Student: The target is a DUF86 domain-containing protein from Desulfovibrionaceae: MNKTDLGIFKLLDDMRISSERILATLEGQTRESFLDSEASWAAQDIIARRLSIIGEAAASLSRKYPDFCEKHPEIPFRVIIGMRNILVHDYGAIDWMLVWNTIQQDIPPLFAHVCSLMQLLDAD

The starting minibinder is: SEDLADQVAWYAQMAIQQTRNIIAEFPEKKAELDEIKKQLQELAKILPESDNLEEIKKALKKYNKKIQEAEGDPDKQIKLLKELIAILRKLSQ

Predicted starting complex, target first:
Amino acid sequence: MNKTDLGIFKLLDDMRISSERILATLEGQTRESFLDSEASWAAQDIIARRLSIIGEAAASLSRKYPDFCEKHPEIPFRVIIGMRNILVHDYGAIDWMLVWNTIQQDIPPLFAHVCSLMQLLDAD
Amino acid sequence: SEDLADQVAWYAQMAIQQTRNIIAEFPEKKAELDEIKKQLQELAKILPESDNLEEIKKALKKYNKKIQEAEGDPDKQIKLLKELIAILRKLSQ
Repeated sequence: MNKTDLGIFKLLDDMRISSERILATLEGQTRESFLDSEASWAAQDIIARRLSIIGEAAASLSRKYPDFCEKHPEIPFRVIIGMRNILVHDYGAIDWMLVWNTIQQDIPPLFAHVCSLMQLLDAD
Repeated sequence: SEDLADQVAWYAQMAIQQTRNIIAEFPEKKAELDEIKKQLQELAKILPESDNLEEIKKALKKYNKKIQEAEGDPDKQIKLLKELIAILRKLSQ
């Protein structure tokens, strides 16, 4: 694997690991349980941190490897970066229902796409 | 700013996501909501490049919250989505 592909692979792996930890953290959780901040503040904190790591990796990919990002629109880099910007800047005003929806609808396909791209890079 | 454009992209995706959720809960509304989803997807491509990013962000935040608060009432959710589309088209000109 050349140096460029290795740099991309490592950033994708950061996204993969954090996606996996998000899914593990919420295993067995309901929407109602997760939204109850008094009961679930620790899970909310873990989720916000992991989504921020995903967003940081997406921002790094966009900055360092823009041609890769353009080639792979199956990953919505701008949306992911925007999510991180909200989480970091407006943490106290986070809409946890929108975060829950993001996890249910968007994290599983992101995980699948990231894994697929990592396999392609590793096959070289 | 680039940060504001990225935030607009995220909130626009949330409106699309809420439309998918309404379809899943109320499949009898699918034909109308598929048209709404298509219009939101088309808008999402141009909104981050618009001049009125702060007002677009405010409208998206406001309406995403209103649509969630109308959970269980798909006619009201559809009305709010149509209002949002009209506002976004005006702001993106």

How does it sit on the target?

Tutor: The structures, and every verdict on binding, come from computation rather than measurement. The binder lays its first helix across a mostly helical patch. Its E2 and D6, with E49 from helix 2, form salt bridges to target R78. Midway along, binder W10 nestles among target V79, G82, M83, I86 and L98. Farther on, binder Q17 and N21 meet a polar area around target Q105.

Student: What consequence does R20G + K57P have for binding?

Tutor: Predicted binding becomes far weaker. Binder R20 in helix 1 and K57 in helix 3 only graze target Q105 and D90, respectively, yet the variant cannot be placed reliably on the target. Glycine and proline both tend to destabilize helices, so the fold may suffer. The starting design remains the running best.

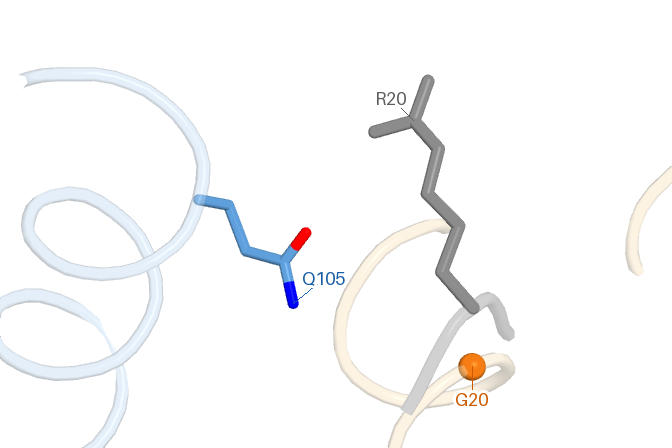
R20G beside target Q105, with the old side chain gray, the new one orange and the target's residues blue. In every panel, a dashed line is a polar contact in that particular model; the text follows the consensus of the predictions, so the two can differ.

Student: I only have budget for variants that improve binding. Does Q17H qualify?

Tutor: It qualifies; predicted binding goes up sharply. Like glutamine, histidine lies against target N101 and Q105 and hydrogen-bonds to D106. It gives up a bond to the target's T102 backbone, but adds a side-chain bond to Q105 and rests against D106. Binder W10 also gains a hydrogen bond to target T102, and binder Y11 reaches target L98. The rigid polar ring may seat the whole helix better. Q17H is carried forward.

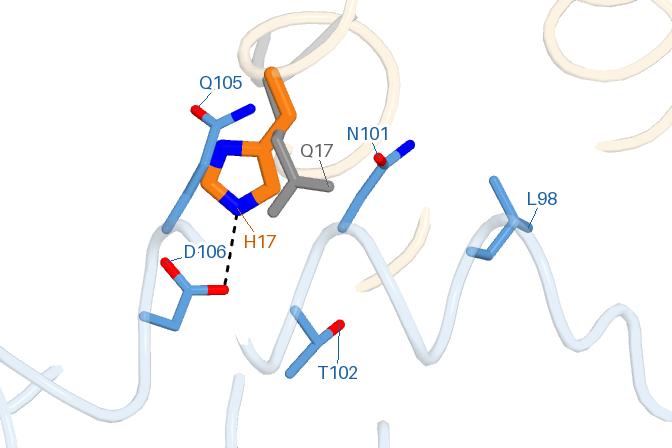
Q17H among target L98, N101, T102, Q105 and D106.

Student: Is D6L + P48Y an improvement over the running best?

Tutor: No, it's a predicted step backward. Binder L6 still touches target R78 and I81 but cannot form aspartate's salt bridge. In helix 2, Y48 keeps proline's contact with target R78 and adds a hydrogen bond, while binder E49 loses its bridge to that arginine. Binder Q7 and H17 also lose some packing, so the cost may be spread around.

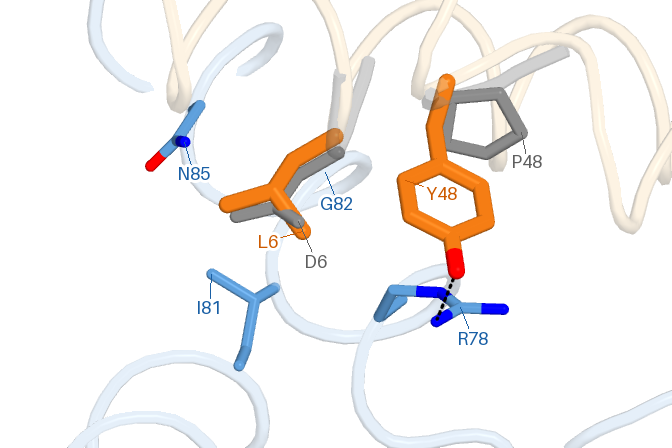
D6L + P48Y with target R78, I81, G82 and N85.

Student: What's D6N + Q13R likely to do to binding?

Tutor: Likely enhance it, by the prediction. Binder N6 stays against target R78 and I81, without the salt bridge. Binder Q13 touches only target V79, whereas R13 also reaches target P76 and D106, forming a salt bridge with the latter. That charge pair is a plausible benefit, though this variant alone cannot separate the edits. Both join the running best.

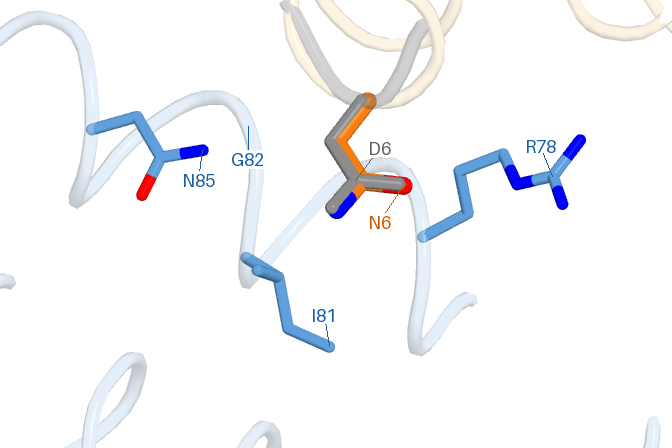
D6N near target R78, I81, G82 and N85.

Student: Does N6Q + W10F show enhanced affinity over the running best?

Tutor: No, computed affinity is diminished. The longer Q6 adds a hydrogen bond to target N85. Binder F10 touches target G82, M83 and I86, but loses tryptophan's contacts with V79 and L98 and has no ring NH to donate to T102. The smaller ring may fill this patch less well, although N6Q could contribute too. Neither is kept.

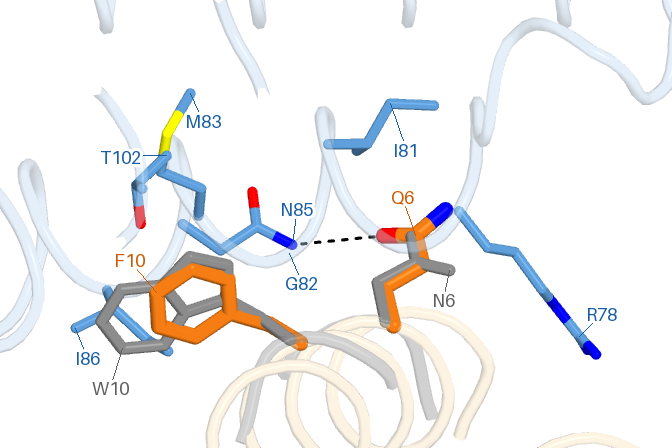
N6Q + W10F with target residues including M83, N85, I86 and T102.

Student: Explain how E49Q changes binding.

Tutor: It leaves predicted binding about as is. This helix 2 position loses its salt bridge to target R78, and glutamine finds no lasting contact. Binder D3 also loses a hydrogen bond to target N85. The bridge appears dispensable, perhaps because exposed charge pairs compete with water. E49 stays.

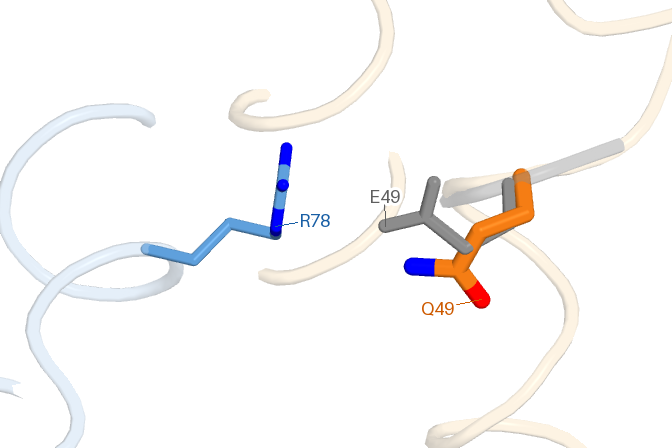
E49Q beside target R78.

Student: What consequence does Q7M + E49H have for binding?

Tutor: Essentially none is predicted. Methionine lies against target N85 and I86, as binder Q7 does. H49 only brushes target R78, so the bridge is gone again, while binder D3 gains a backbone hydrogen bond with target N85. The running best is unchanged.

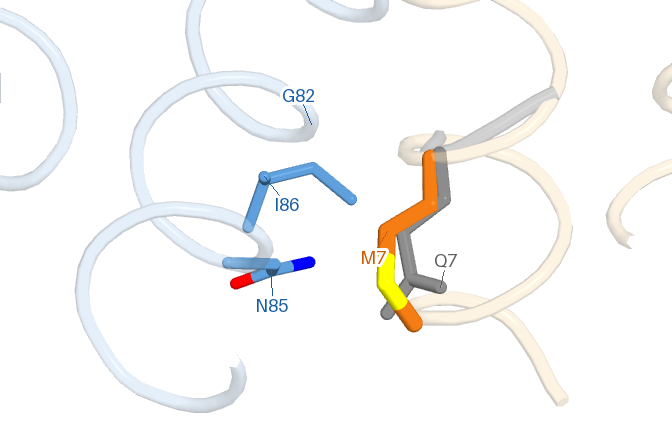
Q7M next to target G82, N85 and I86.

Student: Does N6Q + R13V earn a place in my budget?

Tutor: It doesn't; predicted binding goes down. Binder Q6 again bonds to target N85, but V13 retains only target V79, losing P76 and the D106 salt bridge. Binder P48 also leaves target R78. Losing arginine's reach and charge could explain the drop, but the edits are confounded. Both are discarded.

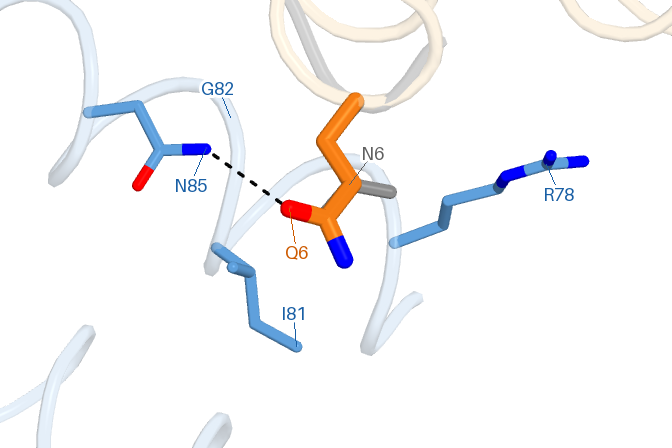
N6Q alongside target R78, I81, G82 and N85.

Student: Is N6D an improvement over the running best?

Tutor: No, it's predicted to be on par. Restoring aspartate restores the salt bridge to target R78, while binder D3 loses its hold on target N85. N6 stays. Since aspartate and asparagine fare alike here, the earlier gain from D6N + Q13R probably comes from the arginine.

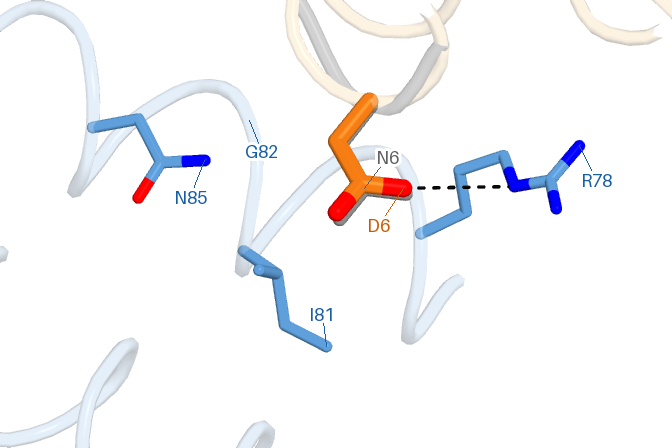
N6D with target R78, I81, G82 and N85.

Student: What's N21I + Q68I likely to do to binding?

Tutor: It's expected to diminish it. Binder N21 hydrogen-bonds to target N101 and Q105, whereas isoleucine merely leans on N101. In helix 3, I68 keeps glutamine's contact with target M97 and adds L98. Binder H17 loses contact with target N101. The extra hydrophobic packing may not repay the lost polar bonds. Neither edit is kept.

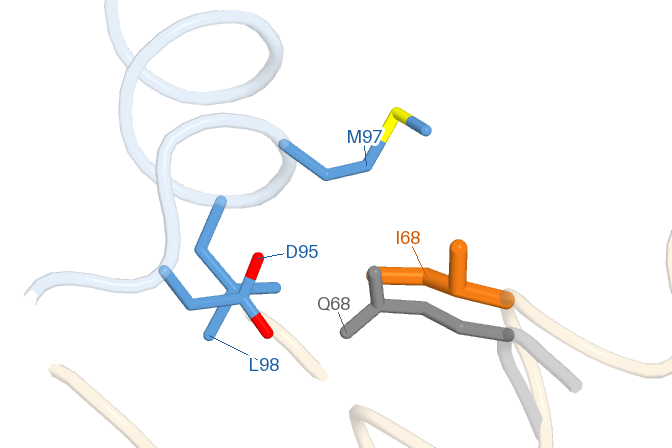
Q68I near target D95, M97 and L98.

Student: Does R13F show enhanced affinity over the running best?

Tutor: No, modelled affinity is greatly diminished. Phenylalanine still touches target V79 and D106, but loses P76 and puts a nonpolar ring beside the carboxylate that arginine pairs with. Binder W10 also loses target I86 and L98, and new contacts, mainly around target T102, don't compensate. This single edit suggests that position 13 needs more than bulk. R13 stays.

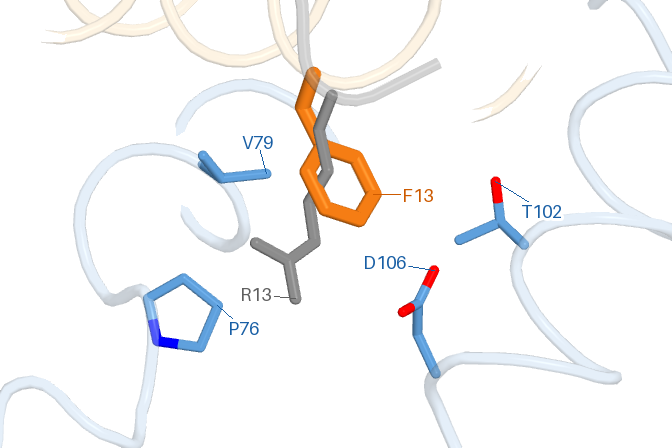
R13F among target P76, V79, T102 and D106.

Student: Briefly, how does M14H + P48D change binding?

Tutor: It leaves computed binding roughly as is. Binder H14 keeps methionine's contact with target L98 and adds N101, while binder D48 adds a salt bridge where proline simply touches target R78. Elsewhere, packing is both gained and lost, and binder H17 loses its side-chain bond to target Q105. These changes may cancel. Neither edit is adopted.

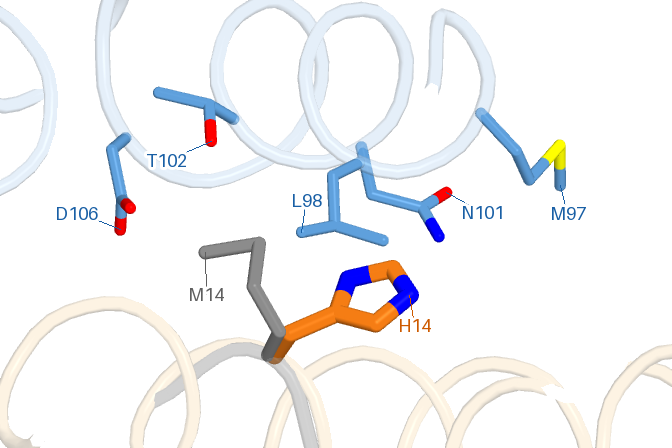
M14H with target M97, L98, N101, T102 and D106.

Student: What consequence does N6E + Y11V have for binding?

Tutor: Binding is predicted to become far weaker. Binder E6 stays against target R78 and I81 and bonds to N85, which binder D3 lets go. Binder Y11 spans target I86 and L98, but valine scarcely reaches I86. Uncovering that hydrophobic surface may be costly, and valine suits helices poorly, though N6E may share the blame. Both are dropped.

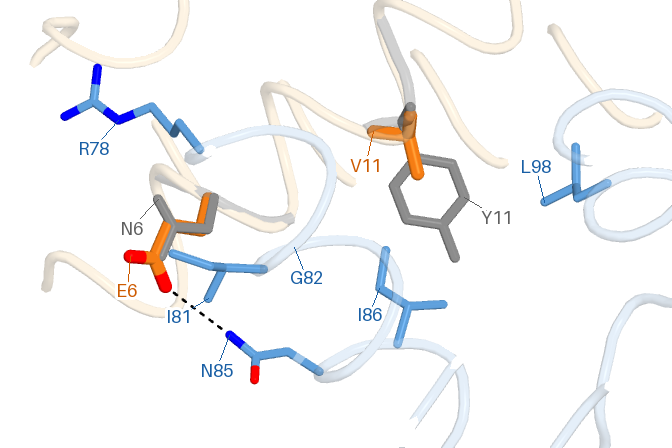
N6E + Y11V with target residues including R78, N85, I86 and L98.

Student: On my improvements-only budget, does N6Q + Q18R qualify?

Tutor: It doesn't; computed binding goes down. Binder Q6 bonds to target N85, but both it and binder P48 lose their packing against target R78. Binder position 18 only skims the surface near target L98 with either side chain. Every variant containing N6Q has fared worse, which casts suspicion on it without isolating it. The running best stands.

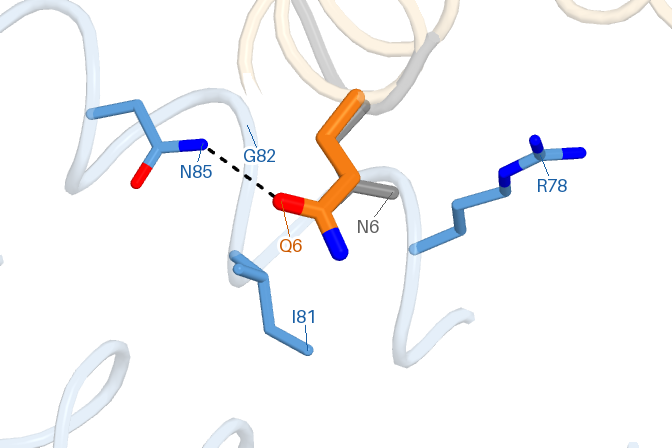
N6Q near target R78, I81, G82 and N85.

Student: Is A9D + R13K an improvement over the running best?

Tutor: No, it's a large predicted step backward. Binder A9 tucks against target R78 and V79, and binder R13 pairs with target D106. The variant has no trustworthy bound arrangement, so there are no new contacts to explain it. Lysine preserves the positive charge, so I suspect the charged aspartate in alanine's small space, but either edit could matter. Neither is kept.

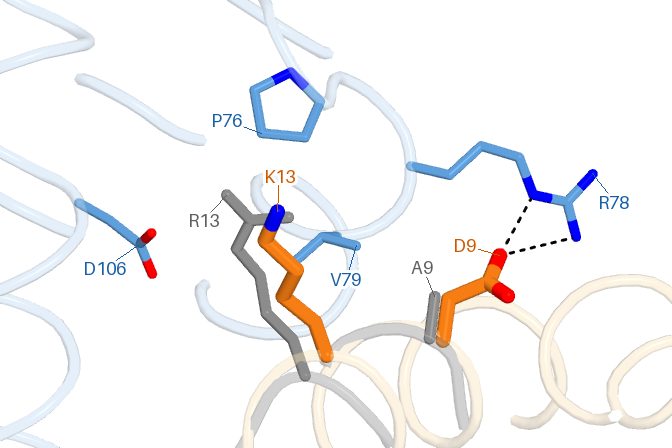
A9D + R13K beside target P76, R78, V79 and D106.

Student: What's Q7E + M14S likely to do to binding?

Tutor: It's predicted to enhance it. Both positions keep their partners: target N85 and I86 for binder E7, and target L98 for binder S14. Elsewhere, binder W10 gains target V99, binder H17 gains target T102, and binder R20 hydrogen-bonds to target Q105. Binder H17 loses its side-chain bond to that glutamine, and binder D3 and R13 lose some packing. The helix may settle differently, but similar shifts accompany M14H + P48D without benefit, so the contacts don't fully explain this. Both edits are carried forward.

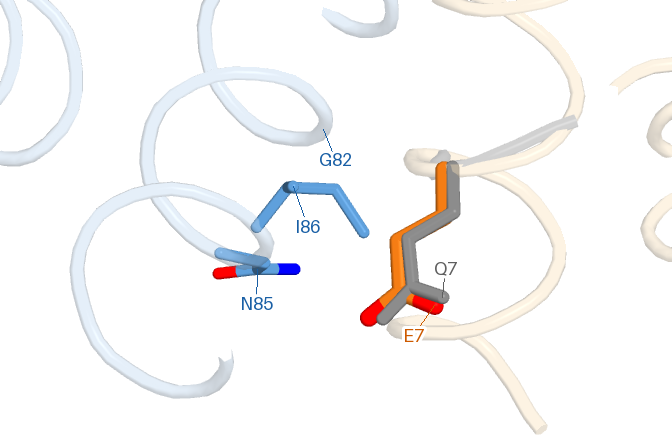
Q7E next to target G82, N85 and I86.

Student: Which design is best overall?

Tutor: The one carrying D6N + Q7E + Q13R + M14S + Q17H. It is predicted to bind far better than the start, with a confidently modelled interface. Its sequence is: SEDLANEVAWYARSAIHQTRNIIAEFPEKKAELDEIKKQLQELAKILPESDNLEEIKKALKKYNKKIQEAEGDPDKQIKLLKELIAILRKLSQ

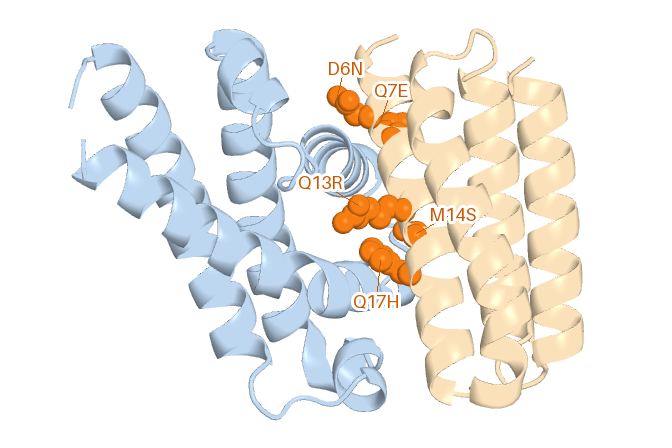
The whole final complex, with the target pale blue, the binder pale orange and side chains that differ from the start as orange spheres.

Student: So what does this target want from a binder?

Tutor: The predictions favor a helix with an aromatic center and well-matched polar residues beside it. Binder W10 and Y11 cover the hydrophobic patch around target I86 and L98, with the tryptophan also bonding to target T102. The clearest evidence supports histidine at binder position 17, against target Q105 and D106, and arginine at 13, pairing with target D106.

Paired edits suggest, less firmly, keeping a small alanine at binder position 9, a hydrogen-bonding asparagine at 21, and glutamate at 7 together with serine at 14. At 6, a short aspartate or asparagine serves about equally, and extra salt bridges to target R78 bring no evident gain.

The predictions argue against nonpolar replacements for binder R13 and, more tentatively, against shrinking the central aromatics, lengthening the side chain at 6, or putting glycine and proline within the helices, even where they hardly meet the target.